User: The target is a PgdA/CDA1 family peptidoglycan/xylan/chitin deacetylase from Micromonospora rhizosphaerae, and the design is an 81-residue minibinder.

Target: MERIPRFPAPPPPTKLVLPRTPDSAAFQFEIPTTDKVAFLTIDDGTVPHPWALPLLQAANVPVTLFLTTNTIRDHIEYFRALQQAGAVIESHTVSHPQLTTLGYERQKYELCHAADQLGEWYGQRPTLFRPPYGEKNADTLRAAWSCGLLAGFNWRESARNRGVAYQRPDHRVHAGDIILMHFRATFPDDFVAALRAIKAAGLTPAALGDYAHVTPIRTPDAVPRNPL

Starting design: MKKTLKDYPDIEELFDVLKKKPGKYGLLNPKNPYIKSFPKEFREAFIKLAPKVKTAEEFLEAYLKYNKIIEKYYKKQEKKQ

Folding the sequences together gives this model.
């Protein structure tokens, strides 16, 4: 069996700005870049997997966690360990509802409160999110923006069942693609399968946040920049 | 059926990583604070075995025991969904 795939440091990101409408967060299924990169993302955090920390440490690649705060509140120290190993904590709502079944104020609660909780627990308030089930509407993107969330993300591949499921018929990871994973019984094999798929495509794992820039609107809800 | 390091080439690499980053959250550290996030059966096995792991072969033995516990627990949680 092959070793855990190794990668060089990802290339410096070519600057891009994600498209969005005013007062709404950006939303992407993949990053529209030609940089030879792909993105590892893990949802929920329902039950911590004991091997996730050593696998992240061994692979030494950027990973984004979209955490649901109700499911992780009893496991804060575990996800702090993943953060210290290089994972970036982002938001996956409070209670994992299908947001599109909720009115604007309930969506705003789910998005804002989760970001606030994660900021409090981990010292860095999320600016990115993933909607539960990948389901969003115009109210979702407006509510996310009002919460200081810049962009939401779906995916083009899923690593599960010890392999990779592809939305594209060529069964290849493409530049800018986002890979979804979960902490399941098969997570160690799923994670290695995702890394092997990225390597086979001649790509490198990169930090999703380095590609999640939006044109800021000069609005009164912006948080003032602190001096040094 | 005897399992060896040849059957698990990733084990030596994982063990080396754990040795180089023993820190507060190291999986070989029996005092790591995140151990409370794992199932009781896993915690009990971890506390018993982690202090005894000195070699990659001993780590493989512990890894195999941990994996049986982990897979049983996660299968049970997935069925509740």
């Amino acid at each position: 069996m092959e070793r855990i795939p190794r990668f060089p440091a990802p290339p410096p990101p070519t600057k891009l700005v994600l498209p969005r409408t005013p007062d709404s967060a950006a939303f992407q299924f993949e990053i529209p870049t030609t940089d030879k990169v792909a993105f590892l993302t893990i949802d929920d955090g329902t039950v911590p997997h004991p091997w996730a920390l050593p696998l992240l440490q061994a692979a030494n690649v950027p990973v984004t966690l979209f955490l649901t705060t109700n499911t992780i509140r009893d496991h804060i120290e575990y996800f702090r360990a993943l953060q210290q190993a290089g994972a970036v904590i982002e938001s996956h709502t409070v209670s994992h509802p299908q947001l599109t079944t909720l009115g604007y104020e309930r969506q705003k609660y789910e998005l804002c409160h989760a970001a606030d909780q994660l900021g409090e627990w981990y010292g860095q308030r999320p600016t990115l999110f993933r909607p539960p089930y990948g389901e969003k509407n115009a109210d979702t993107l407006r509510a996310a923006w009002s919460c200081g969330l810049l962009a939401g993300f779906n995916w083009r591949e899923s690593a599960r069942n010890r392999g990779v499921a592809y939305q594209r018929p060529d069964h290849r990871v493409h530049a800018g693609d986002i890979i979804l994973m979960h902490f399941r019984a098969t997570f160690p094999d799923d994670f290695v399968a995702a890394l092997r798929a990225i390597k086979a495509a001649g790509l490198t794992p990169a930090a999703l946040g380095d590609y999640a820039h939006v044109t800021p609107i000069r609005t009164p809800d912006a948080v003032p920049r602190n001096p040094l | 059926m005897k399992k060896t390091l040849k059957d698990y080439p990733d084990i030596e690499e994982l063990f080396d990583v754990l040795k180089k980053k023993p820190g507060k959250y190291g999986l070989l550290n029996p005092k790591n604070p995140y151990i409370k996030s794992f199932p009781k059966e896993f915690r009990e096995a971890f506390i018993k075995l982690a202090p005894k792991v000195k070699t990659a072969e001993e780590f493989l033995e512990a890894y195999l025991k941990y994996n049986k516990i982990i897979e049983k627990y996660y299968k049970k949680q997935e069925k509740k969904q």

How does the binder sit?

Expert: It gathers around the target's V47 to P50 loop and the helix that follows. Binder helix 4 runs along target V47, H49, P50 and W51, while helix 1 covers target P54 and A58. In and just after helix 2, binder P33, Y34, S37 and F38 lie between that loop and target H75, E77 and Y78.

All structures and binding effects here are computed, with no experimental test. Each mutant is compared with its parent, the best design so far.

User: What do E13H and E78L do?

Expert: Computed binding is essentially unchanged, so neither is kept. In binder helix 1, E13 forms a salt bridge with target R6; histidine instead rests against R6 and hydrogen bonds to the backbone of target A58, perhaps an even trade. Binder position 78, in helix 4, makes no lasting contact as either residue.

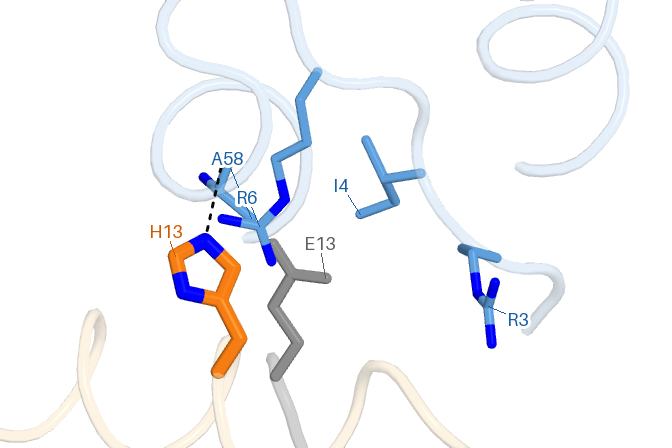
E13H with target R3, I4, R6 and A58, showing the old side chain in gray, the new in orange and target residues in blue. Here and below, any dashes link polar atoms that lie close in one sampled model; the text counts only contacts that most of the models share.

User: And V17I with Y63F?

Expert: This pair is predicted to improve binding, and the mutant becomes the parent. Binder position 17, in helix 1, still touches target A58, and position 63, in helix 4, still lies against target W51. Binder Y34 also gains hydrogen bonds to the backbone of target H49 and P50. Adding a methyl group and removing a hydroxyl may suit these nonpolar partners, though neither edit can be credited alone.

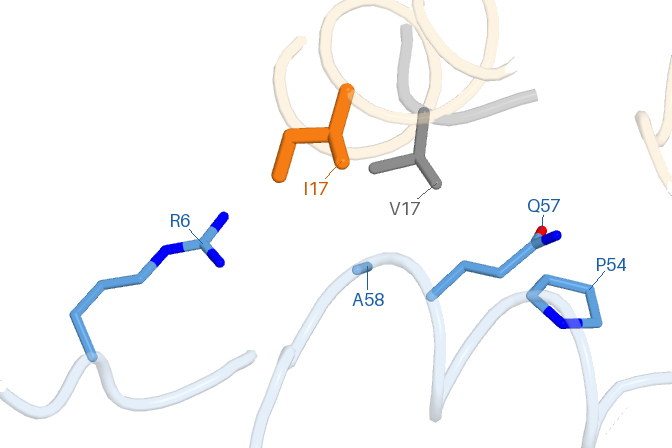
V17I with target R6, P54, Q57 and A58.

User: What about Y74M?

Expert: Computed binding goes up, and M74 is carried forward. In helix 4, the tyrosine touches target V47, H49 and A185 and hydrogen bonds to the backbone of target P48. Methionine gives up that bond but keeps the packing, so a flexible nonpolar chain may fit here more comfortably than a rigid ring.

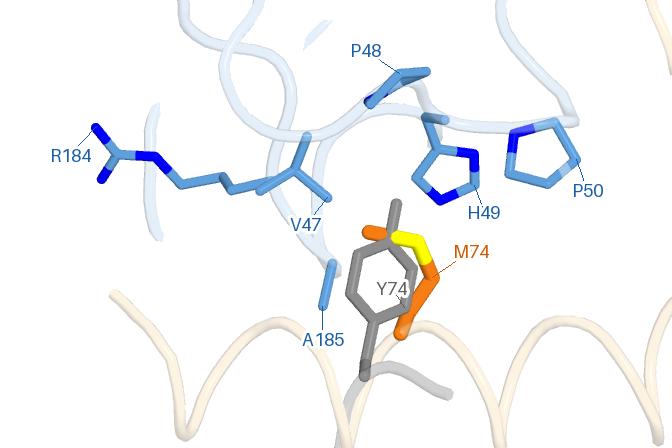
Y74M with target V47, P48, H49, P50, R184 and A185.

User: How do Y25R and E78R fare?

Expert: They are predicted to impair binding, so the parent stays. From a binder loop, Y25 hydrogen bonds to target E77 and, through its backbone, Q57, while leaning on target R80, A81 and Q84. Binder E78 touches target A185 in this parent. Neither arginine holds a steady contact, and the binder shifts. Losing the tyrosine's contacts is a plausible cause, but the second edit may contribute.

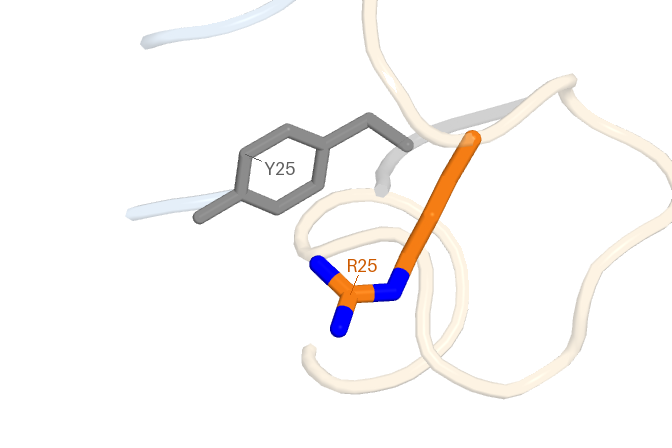
Y25R with the old binder laid onto the new pose and no target residue near enough to draw.

User: What happens with I17A and M74Y?

Expert: Computed binding goes down, and both are dropped. Alanine still reaches target A58, with less surface to offer. Tyrosine recovers its hydrogen bond to the backbone of target P48, but farther along helix 4, binder Y73 loses target P50, and binder Q77 and Q81 lose target V47. This agrees with the earlier preference for methionine and leaves the alanine's effect unresolved.

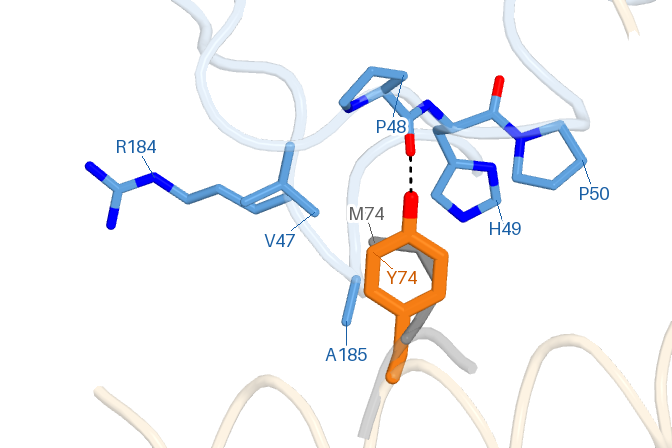
M74Y with target V47, P48, H49, P50, R184 and A185.

User: And S37N with I70S?

Expert: Computed binding falls sharply, and the parent stands. Binder S37, in helix 2, hydrogen bonds to target H75 and nestles against target Y78, while I70, in helix 4, covers target P50 and W51. The mutant cannot be placed reliably, so its contacts are unknown. Asparagine might crowd the first site, and serine might leave the second poorly covered.

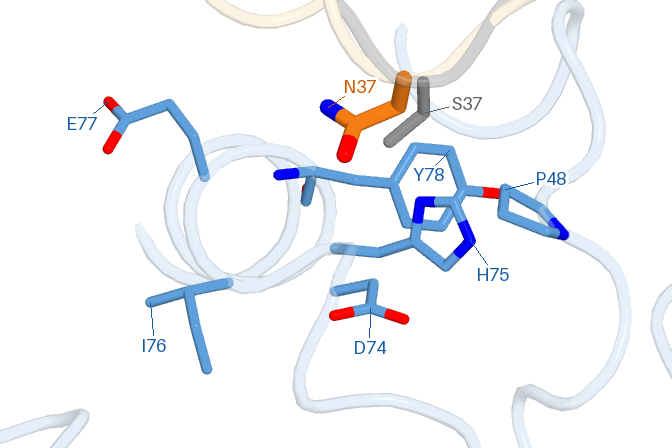
S37N with target P48, D74, H75, I76, E77 and Y78.

User: What does F42L do?

Expert: It leaves computed binding about level and is not kept. In this parent, F42 of helix 3 has no persistent target contact, whereas leucine touches target P50. An added contact evidently need not bring a predicted gain.

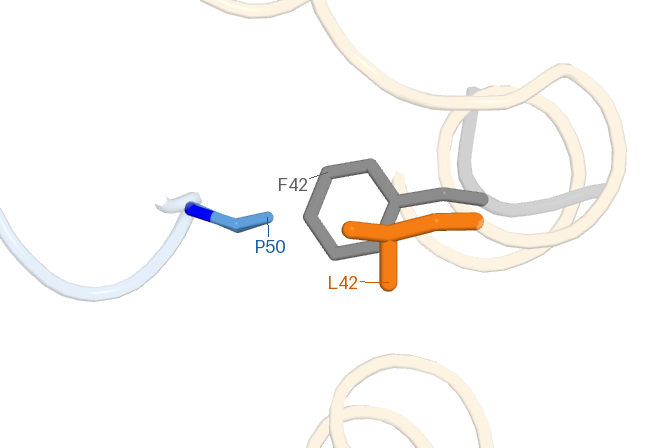
F42L with target P50.

User: How about D10E and S37I?

Expert: They are predicted to impair binding severely, and neither is retained. D10, in a binder loop, makes a salt bridge with target R3 and hydrogen bonds to its backbone; the longer glutamate only rests against target M1, E2 and R3. Isoleucine at binder position 37 loses the hydrogen bond to target H75 and merely grazes that residue and P48. Both edits remove polar interactions, so either could be responsible.

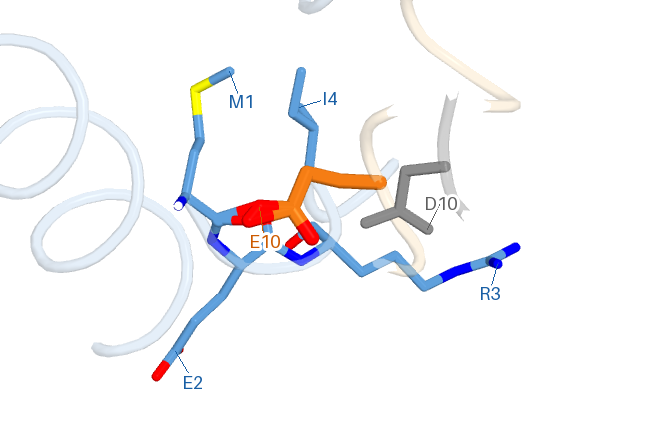
D10E with target M1, E2, R3 and I4.

User: What comes of Y25K with F63L?

Expert: Computed binding drops steeply, so the parent remains. Lysine keeps none of binder Y25's contacts, and the binder shifts, as in the arginine mutant. Binder F63 touches target M1 and W51, while leucine retains only W51. The loss of either aromatic ring may matter, and this mutant cannot separate them.

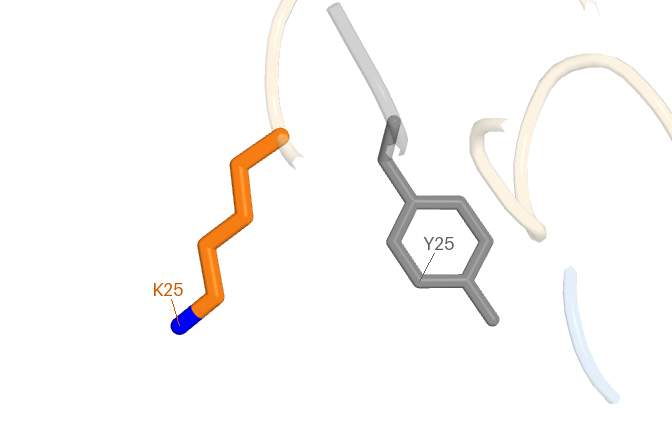
Y25K with the old binder laid onto the new pose and no target residue within drawing range.

User: And Y34D with F38M?

Expert: The pair is predicted to impair binding greatly and is discarded. Binder Y34, in helix 2, hydrogen bonds to the backbone of target H49, P50 and L53 and sits against target P50, L53, Y78 and A81. F38, in the next binder loop, contacts target P48, H49, P50 and Y78. No dependable arrangement emerges for the mutant. These rings probably fill a largely nonpolar site, where a short, charged aspartate would be costly to bury, though methionine may share the blame.

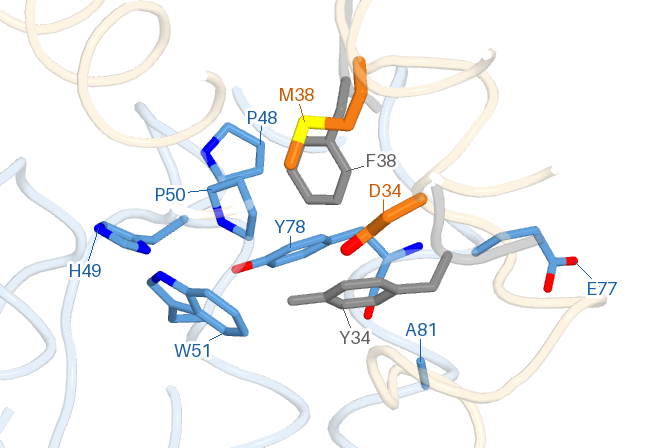
Y34D and F38M laid onto the parent's pose, with target P48, H49, P50, W51, E77, Y78 and A81.

User: What about P33L alone?

Expert: Computed binding goes far down, so proline stays. Either residue at this helix 2 position touches target E77, and that contact does not explain the drop. Elsewhere, binder L18 and Y25 lose contacts with target Q57. Proline's restricted backbone may help set the local shape.

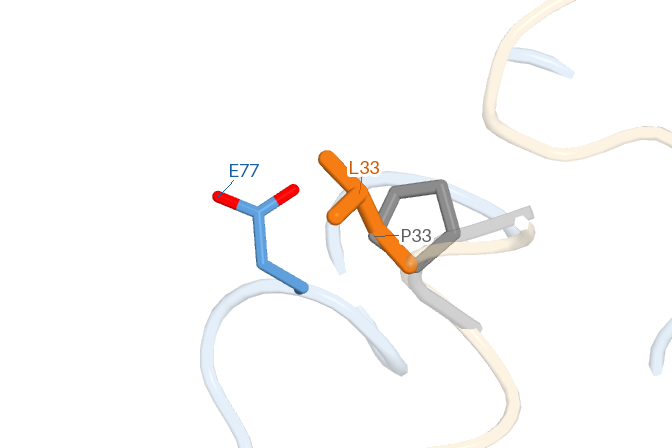
P33L with target E77.

User: How do S37P and I70M compare with the parent?

Expert: Their computed binding is lower, and they are left behind. Proline at binder position 37 touches target P48, H75 and Y78 but lacks serine's hydrogen bond to H75. Methionine at binder position 70 keeps target P50 and loses W51. Either loss could account for the decline.

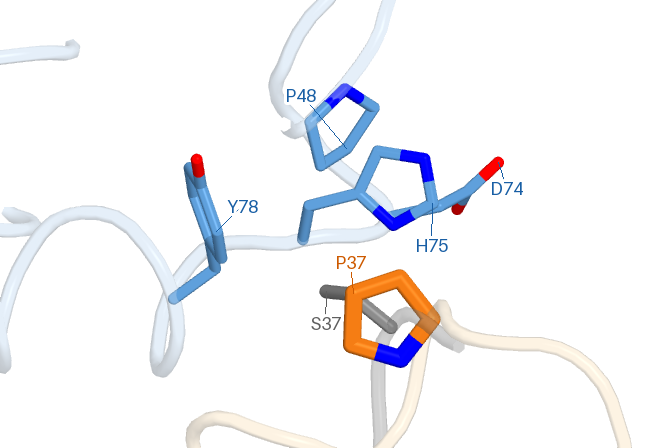
S37P with target P48, D74, H75 and Y78.

User: What does P33Y do?

Expert: It is predicted to impair binding heavily and is not adopted. Tyrosine still touches target E77, while binder K21 and Y25 lose contacts with target Q57. Since aliphatic and aromatic replacements both fare badly, proline's compactness or rigidity seems to be what counts.

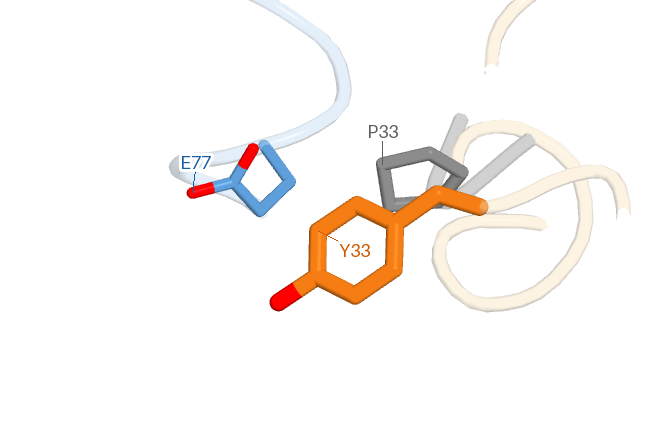
P33Y with target E77.

User: And S37A?

Expert: Computed binding goes down, so serine stays. Alanine fits against target P48, H75 and Y78, but the hydrogen bond to H75 disappears. Because this edit removes only the hydroxyl, it suggests that small size is not enough and the polar group contributes.

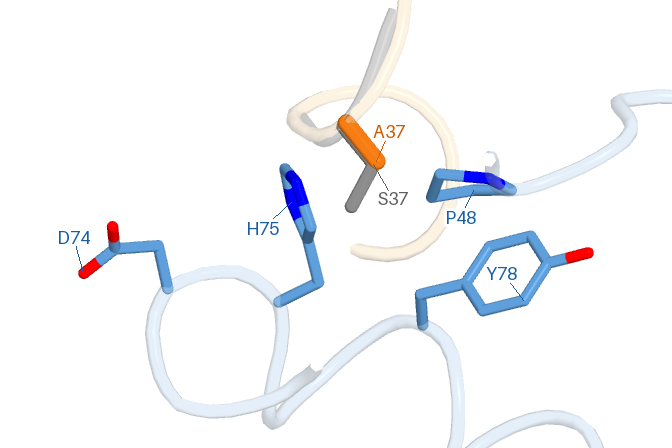
S37A with target P48, D74, H75 and Y78.

User: What happens with E13L and Y66F?

Expert: These edits are predicted to improve binding, and the mutant becomes the parent. Binder E13 has no stable contact in the preceding parent, whereas leucine reaches target A58. In helix 4, Y66 touches target W51, and phenylalanine touches both W51 and P50. Binder L18 and K21 lose target Q57, but added nonpolar packing may outweigh that. The gain belongs to the pair.

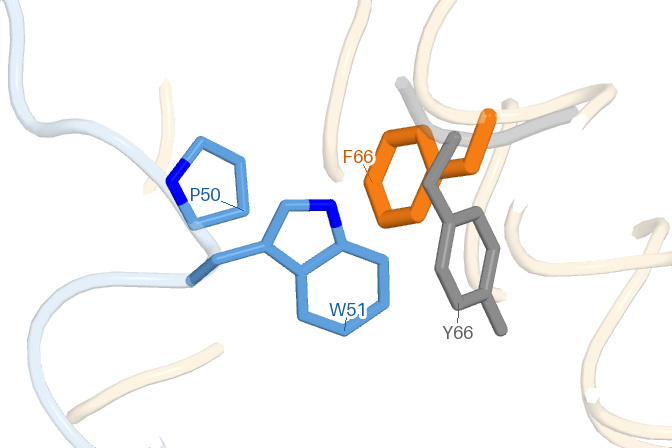
Y66F with target P50 and W51, the old binder laid onto the new pose.

User: Which design is best overall, and what does this target want?

Expert: The best carries E13L, V17I, Y63F, Y66F and Y74M. Its computed binding is far above that of the starting design, and its interface is predicted with confidence.

Final design: MKKTLKDYPDIELLFDILKKKPGKYGLLNPKNPYIKSFPKEFREAFIKLAPKVKTAEEFLEAFLKFNKIIEKYMKKQEKKQ

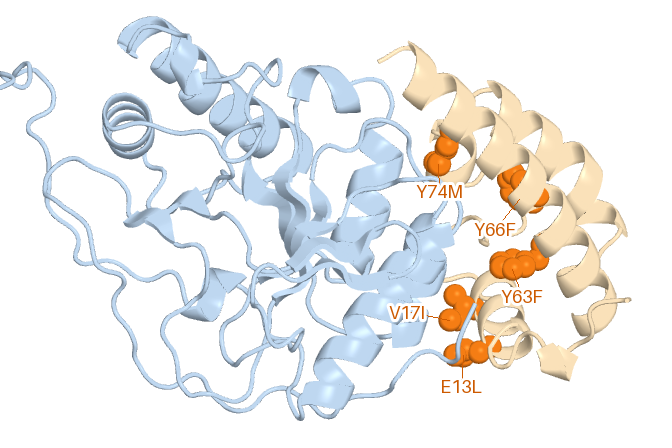
The final complex, with the target in pale blue, the binder in pale orange and side chains that differ from the start as orange spheres.

The predictions favor nonpolar coverage of the target's V47 to A58 stretch. On the binder, that means phenylalanines at 63 and 66 against target W51, isoleucine at 70 over target P50, and methionine at 74 beside target V47, H49 and A185. Binder L13 and I17 supply aliphatic surface near target A58. Of the retained edits, only Y74M shows its benefit in isolation.

They also favor preserving the binder's helix 2 region: proline at 33, tyrosine at 34 for packing and hydrogen bonds to the target backbone, serine at 37 for its hydroxyl near target H75, and phenylalanine at 38.

They disfavor bulky replacements for binder P33 and loss of the S37 hydroxyl. With less certainty, because the edits come in pairs, they also argue against charged residues at binder positions 25 and 34, a longer side chain at 10, leucine at 63, and serine or methionine at 70.